Designing a nanobody against the thioesterase THEM4

The target is the acyl-coenzyme A thioesterase THEM4 from Desulfuromonadales, possibly just one domain of it. The site spans several strands, neighbouring loops and a short helical turn, mixing hydrophobic side chains with charged ones.

Target sequence: MEVLSDDQCFVCGPANPQGLHADFVVDKEGRRAHCVIRIPSQFQGWQGLVHGGILATLLDEAGVYACRATGEHFVTAELTVKYKLPVPVETELLVFAEVVEQKKKIHFVQARVEADGKLLAESSSRIFAITPKG

Starting nanobody: EVQLVESGGGVVQPGGSLRLSCAASGFPVSKLDMYWYRQAAGIERELIASILTSATILYVDSVKGRFTISRDNSENTMYLQMNSLRAEDTGLYYCAAILIESGGGRRYWGQGTLVTVSS

The predicted pose of the binder on its target:
Amino acid sequence: MEVLSDDQCFVCGPANPQGLHADFVVDKEGRRAHCVIRIPSQFQGWQGLVHGGILATLLDEAGVYACRATGEHFVTAELTVKYKLPVPVETELLVFAEVVEQKKKIHFVQARVEADGKLLAESSSRIFAITPKG
Amino acid sequence: EVQLVESGGGVVQPGGSLRLSCAASGFPVSKLDMYWYRQAAGIERELIASILTSATILYVDSVKGRFTISRDNSENTMYLQMNSLRAEDTGLYYCAAILIESGGGRRYWGQGTLVTVSS
Repeated sequence: MEVLSDDQCFVCGPANPQGLHADFVVDKEGRRAHCVIRIPSQFQGWQGLVHGGILATLLDEAGVYACRATGEHFVTAELTVKYKLPVPVETELLVFAEVVEQKKKIHFVQARVEADGKLLAESSSRIFAITPKG
Repeated sequence: EVQLVESGGGVVQPGGSLRLSCAASGFPVSKLDMYWYRQAAGIERELIASILTSATILYVDSVKGRFTISRDNSENTMYLQMNSLRAEDTGLYYCAAILIESGGGRRYWGQGTLVTVSS
């Protein structure tokens, strides 16, 4: 499978006017990534609360960025999200992800969303490296 | 607009120490997510330490236990205390800040300060 980037990613793409514009900070050595973000009210589900699907996109994207120490192209095969507490819109959030295990091309990633030191959501995922054929 | 000015770089022997400063203007450091990066010749700029508005502090493994990031809100300055310096710590050190806004953030960079570790 071949994939191409055009800066239009809904989560992090700087060229997508409808996106979240998440700015991920990557620790390649530690295989971790984080982002601090305030989610606008246009992404709410219930009144004043971030839609659970939007949280899932942030958790997924953070996991992909955590994998970038081993390459640039990844696809998520499985993402499981546990929602712990409601997440208000327009609130400063810390999104973390870390690669906790790797078997060949399969990266096992844990991620979380926090506010004020409290865990609001967390995820586990399996993310596959895609090797461009040359 | 946020402006960042690094200082404190210089030449030091292996095992020595330096303290880098990142003076901020235009916004309080207590309200910025702040970062130290370094760039060795021929290599991309890489993250080494973070101090977030939440007071969360993160280090990359190669500096953990040797470097300490901190900030002084009264001087509006972030610091990096670098101990037990090694030749591989040589490089241009940048501070960076992210001001978080609704739907994204704005990233600011300093001009860099040079650290040379030579025997």

All structures and binding outcomes here are computed, and none is measured experimentally. Numbering runs sequentially along each chain, without an antibody scheme. Each variant is compared with the parent sequence, meaning the best design so far.

What does Leu58→Met/Ile98→Arg do to the nanobody? Predicted binding is greatly reduced. In the parent sequence, Leu58 in the CDR2 loop rests against target His34, while Ile98 in CDR3 only grazes target Asp23 and Val25. The variant cannot be placed reliably on the target, and neither change can be singled out.

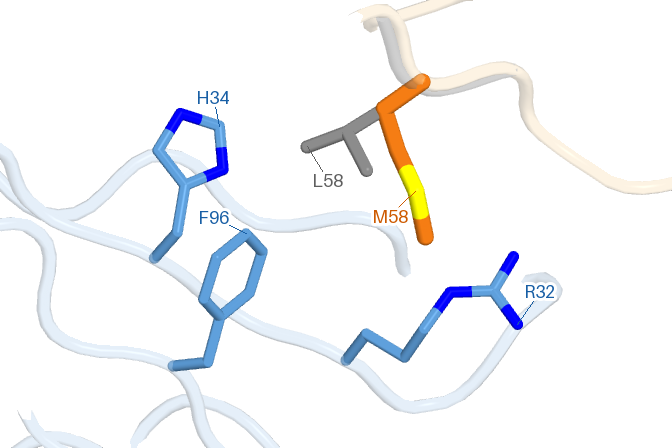
Leu58→Met overlaid on the parent's pose, with the old side chain gray, the new one orange, and target Arg32, His34 and Phe96 blue. Only one of the repeated predictions is pictured each time, with dashes for its possible hydrogen bonds; the text counts only contacts that most of the models share.

How does Leu58→Tyr fare? It is far inferior by the score, with no dependable binding pose. A larger, rigid ring may not fit where leucine meets target His34.

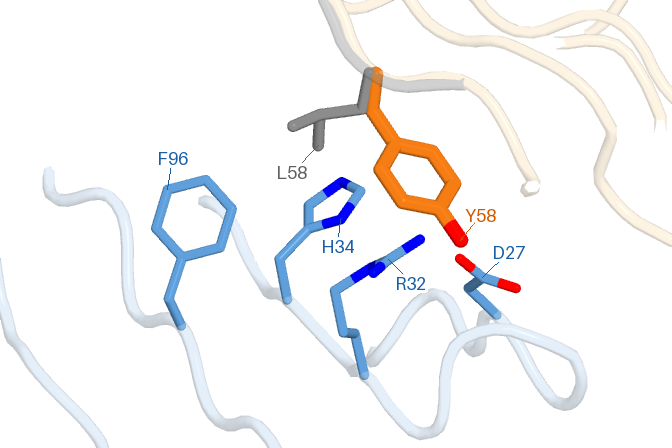
Leu58→Tyr overlaid on the parent's pose, with target Asp27, Arg32, His34 and Phe96.

What about Ile98→Arg/Glu101→Leu, both in CDR3? The pair is expected to hurt badly. Ile98 makes only light contact, and Glu101 merely brushes target Arg38. The variant's placement is uncertain, and these faint contacts do not explain the drop.

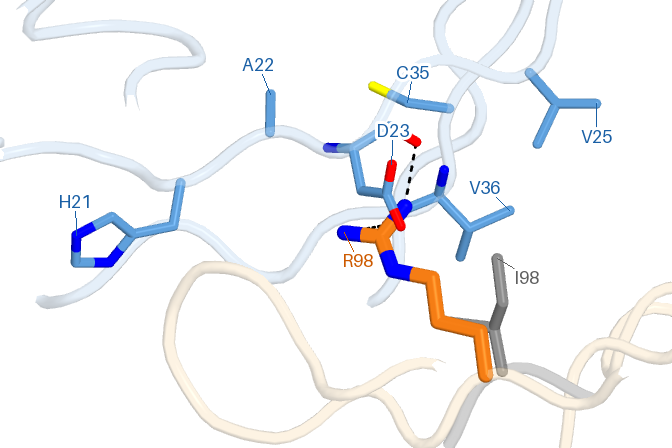
Ile98→Arg with target His21, Asp23, Val25 and Val36.

What happens with Gly103→Glu/Arg107→Lys? Predicted binding falls sharply. In the parent's CDR3, the Gly103 backbone hydrogen-bonds to target His21 and the Arg38 backbone, while Arg107 forms a salt bridge with target Asp23. No reliable pose emerges. Glutamate might crowd that close backbone approach, or the shorter lysine might pair less well.

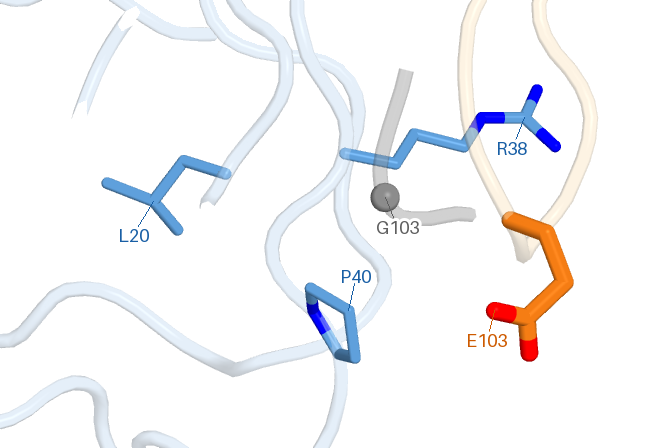
Gly103→Glu overlaid on the parent's pose, with target Leu20, Arg38 and Pro40.

How does Tyr35→Glu/Ser102→Gln compare? By the score it is far inferior, and its position on the target is unresolved. Tyr35 in CDR1 lies against target Val25 and His34 and hydrogen-bonds to the histidine, while Ser102 in CDR3 bonds to target Glu90. Losing the ring or lengthening the polar side chain could each be costly.

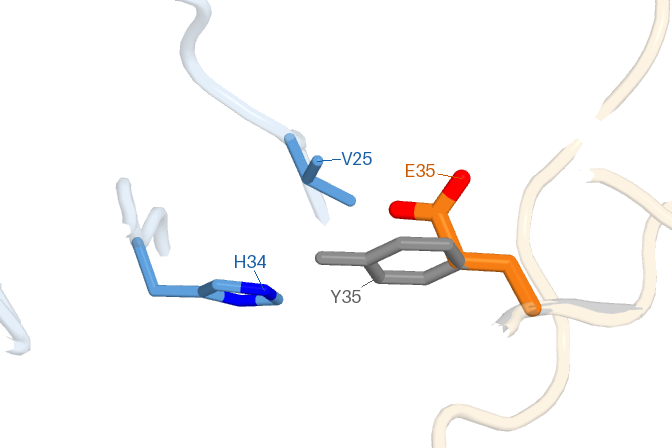
Tyr35→Glu overlaid on the parent's pose, with target Val25 and His34.

And Ala55→Gly/Glu101→Leu? Predicted binding is much reduced, with no convincing pose. Ala55 in CDR2 has no consistent target contact and Glu101 hardly reaches target Arg38, so the contacts offer no explanation.

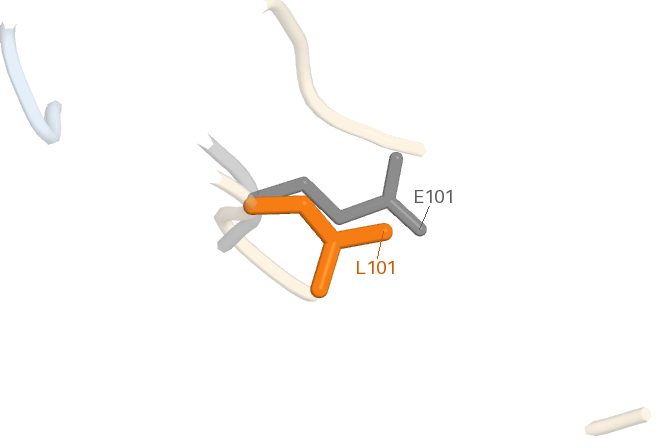
Glu101→Leu overlaid on the parent's pose, with no target residue close enough to draw.

What does Ile98→Arg do alone? It is expected to hurt greatly. Where isoleucine made glancing contact, arginine forms a salt bridge with target Asp23 and a hydrogen bond to its backbone. However, binder Tyr35 loses its hydrogen bond to target His34, suggesting that the local gain disturbs the fit elsewhere.

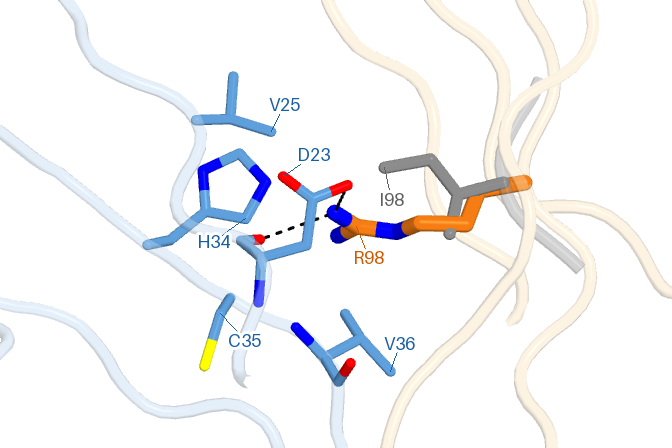
Ile98→Arg with target Asp23, Val25, His34, Cys35 and Val36.

What about Ile98→Arg/Gly105→Asn? Predicted binding is greatly improved, and both changes enter the parent sequence. Arg98 again bonds to target Asp23, and now also presses against it and Val25. Gly105 had no lasting contact, whereas Asn105 touches and hydrogen-bonds to the same aspartate.

Since Arg98 alone fares poorly, Asn105 makes the difference here, perhaps by helping CDR3 settle around the acidic side chain. Asn105 is never tried alone, so whether it needs the arginine is unknown.

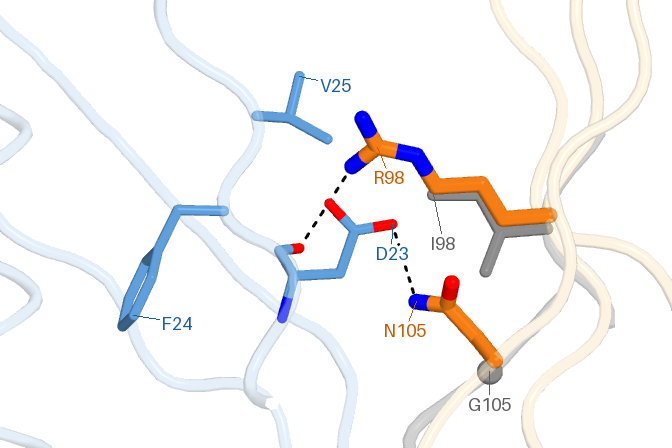
Ile98→Arg/Gly105→Asn with target Asp23, Phe24 and Val25.

How does Ile100→Val fare? It is far inferior by the score. Ile100 in CDR3 lies across target Val36, Ile37 and Arg38, and the variant has no trustworthy pose. Valine is just one carbon smaller, which suggests that this patch needs isoleucine's particular reach and shape.

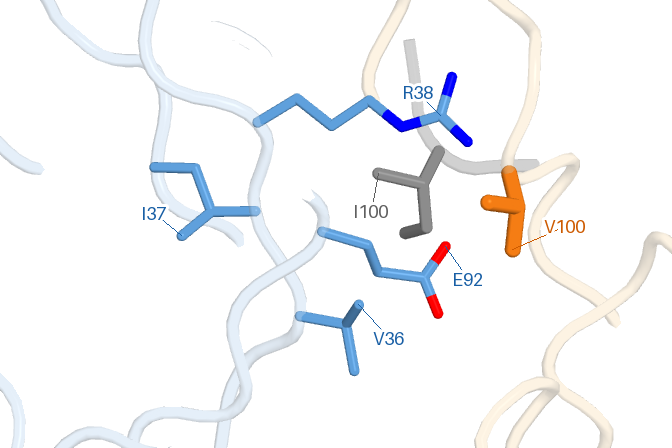
Ile100→Val overlaid on the parent's pose, with target Val36, Ile37, Arg38 and Glu92.

What happens with Asp33→Ala in CDR1? Predicted binding is improved, and the change is kept. Asp33 touched target Val36 but sat near the like-charged Glu92. Alanine makes no steady contact, so relief of repulsion is a plausible cause.

The neighbours adjust too. Binder Leu52 gains packing against target His34 and Val36, and binder Ile100 trades packing on Arg38 for Glu92. Binder Arg98 gives up its Val25 contact and its bond to the Asp23 backbone.

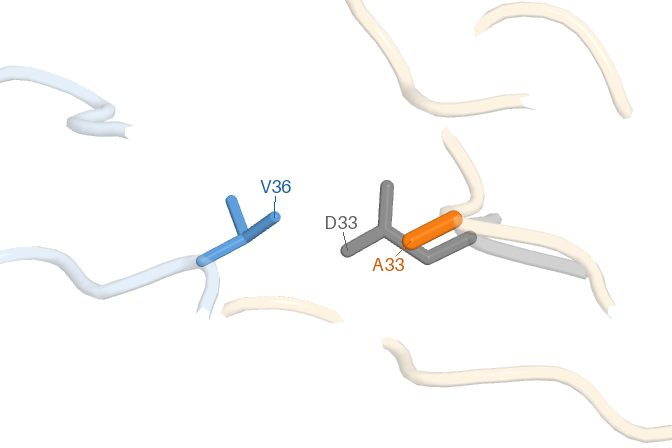
Asp33→Ala with target Val36.

What does Glu101→Leu do alone? Predicted binding is essentially unchanged, so Glu101 stays. Either side chain only skims target Arg38. Elsewhere, binder Arg98 regains its bond to the Asp23 backbone, while binder Leu52 and Gly103 lose contacts with target His34 and His21, respectively.

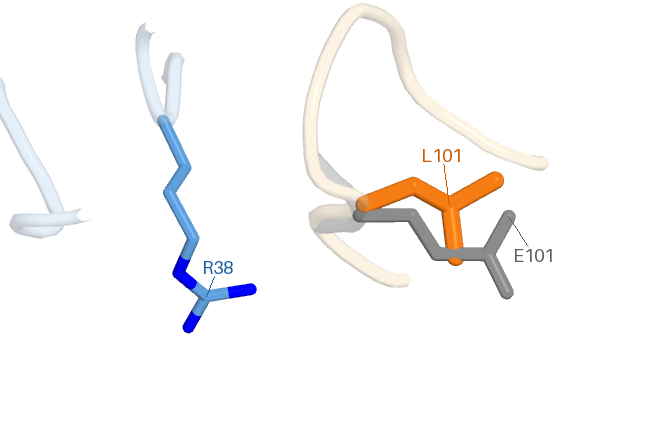
Glu101→Leu with target Arg38.

How does Gly103→Tyr compare? It is expected to hurt. Glycine's backbone hydrogen bonds to target His21 and Arg38 disappear, and tyrosine offers only glancing contact with Leu20 and His21. Having no side chain probably lets the loop lie close against the target.

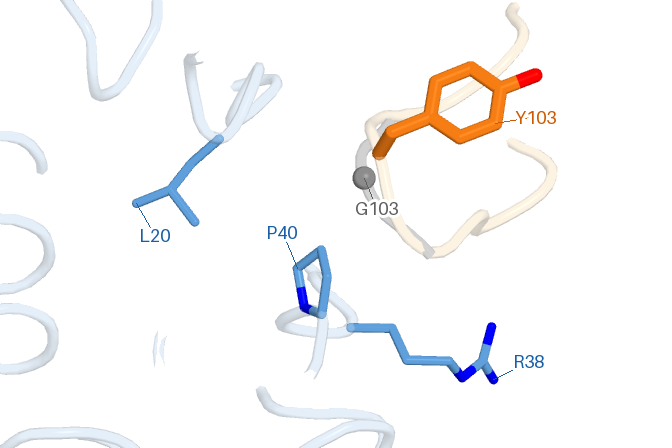
Gly103→Tyr with target Leu20, Arg38 and Pro40.

And Asn105→Lys/Arg107→Tyr? Predicted binding drops steeply. In the current parent sequence, Asn105 bonds to the target's Val36 backbone, whereas lysine reaches the His21 backbone. Both new residues touch target Asp23, but Tyr107 replaces a salt bridge with a hydrogen bond. Although binder Arg98 regains contact with Val25, Gly103 loses its bond to the target's Arg38 backbone. Either change could be unseating the loop.

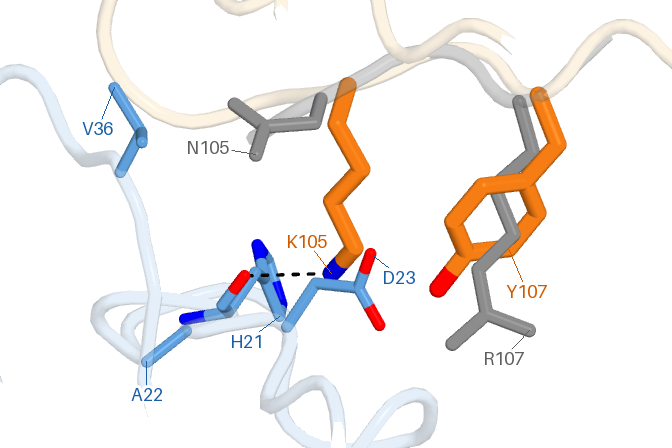
Asn105→Lys/Arg107→Tyr with target His21, Ala22, Asp23 and Val36.

What about Tyr35→Leu/Ser102→Gln? This variant is far inferior by the score and cannot be placed with confidence. Leucine cannot supply tyrosine's hydrogen bond to target His34, and glutamine may be too long for serine's place beside target Arg38 and Glu90. Both variants at position 35 include Gln102, so the effects remain entangled.

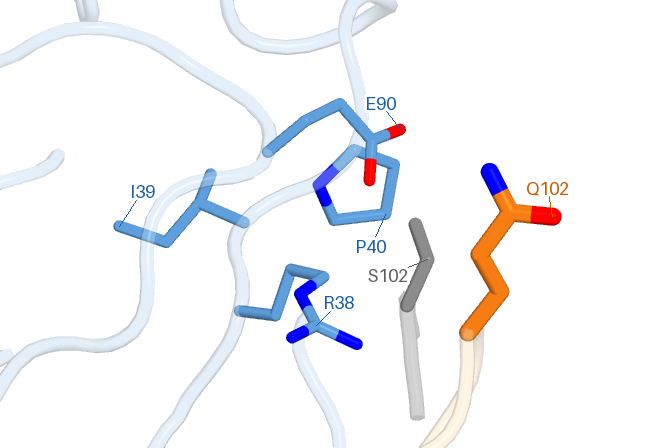
Ser102→Gln overlaid on the parent's pose, with target Arg38, Ile39, Pro40 and Glu90.

What happens with Ala55→Ser? Predicted binding stays about the same, and Ala55 is retained. Neither residue keeps contact with the target, so the added hydroxyl apparently finds no partner there.

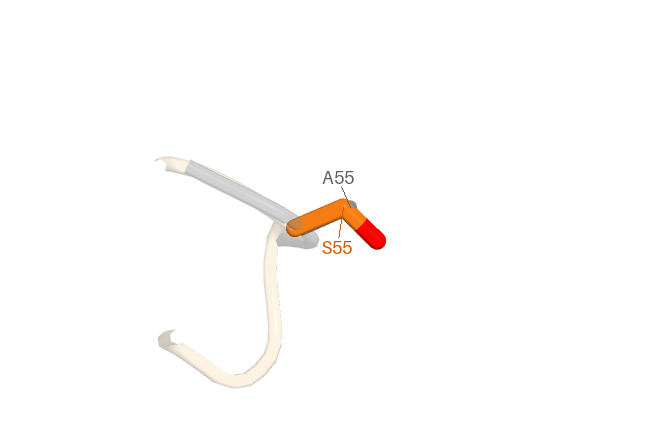
Ala55→Ser, with no target residue close enough to draw.

How does Ser50→Asn/Ile100→Trp fare? The pair is expected to hurt severely, and yields no reliable pose. Ser50 in CDR2 just reaches target His34, while Ile100 fits against target Val36, Ile37 and Glu92 and bonds through its backbone to Arg38. Tryptophan may overfill that space, though Asn50 could also contribute.

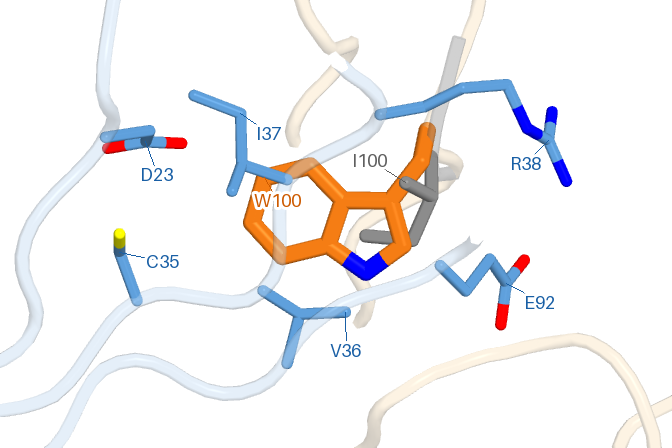
Ile100→Trp overlaid on the parent's pose, with target Val36, Ile37, Arg38 and Glu92.

The best design carries Asp33→Ala/Ile98→Arg/Gly105→Asn. Its predicted binding is greatly improved over the start, and its interface is modelled with confidence.

Final nanobody: EVQLVESGGGVVQPGGSLRLSCAASGFPVSKLAMYWYRQAAGIERELIASILTSATILYVDSVKGRFTISRDNSENTMYLQMNSLRAEDTGLYYCAARLIESGGNRRYWGQGTLVTVSS

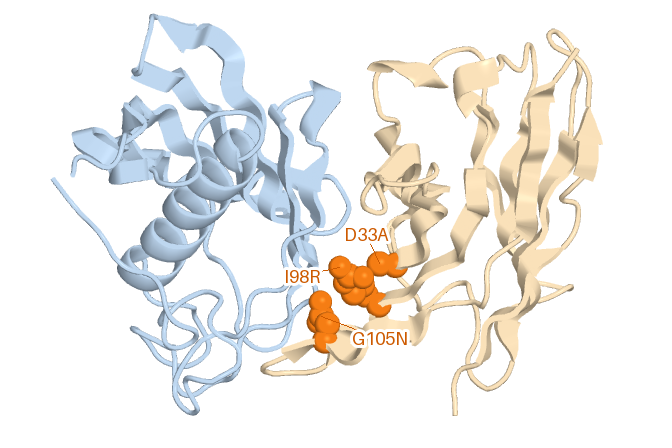
The final complex, with the target pale blue, the binder pale orange and the changed side chains as orange spheres.

The predictions favor a CDR3 that surrounds target Asp23 with positive and polar groups: Arg98 accompanied by Asn105, alongside Arg107. In the same loop they favor isoleucine at 100 against target Val36 and Ile37, glycine at 103 for backbone bonding, and possibly a small polar residue at 102 near target Glu90.

Outside CDR3, binder Tyr35, Leu47, Leu52 and Leu58 provide aromatic and hydrophobic cover for the strands around target Val25 and His34. Framework Glu44 and Asp61 pair with target Lys28 and Arg32, though no variant tests those bridges. The predictions argue against an acid at binder position 33 near target Glu92, a bulky ring at 58 or 103, a shorter side chain at 100, and Arg98 without Asn105.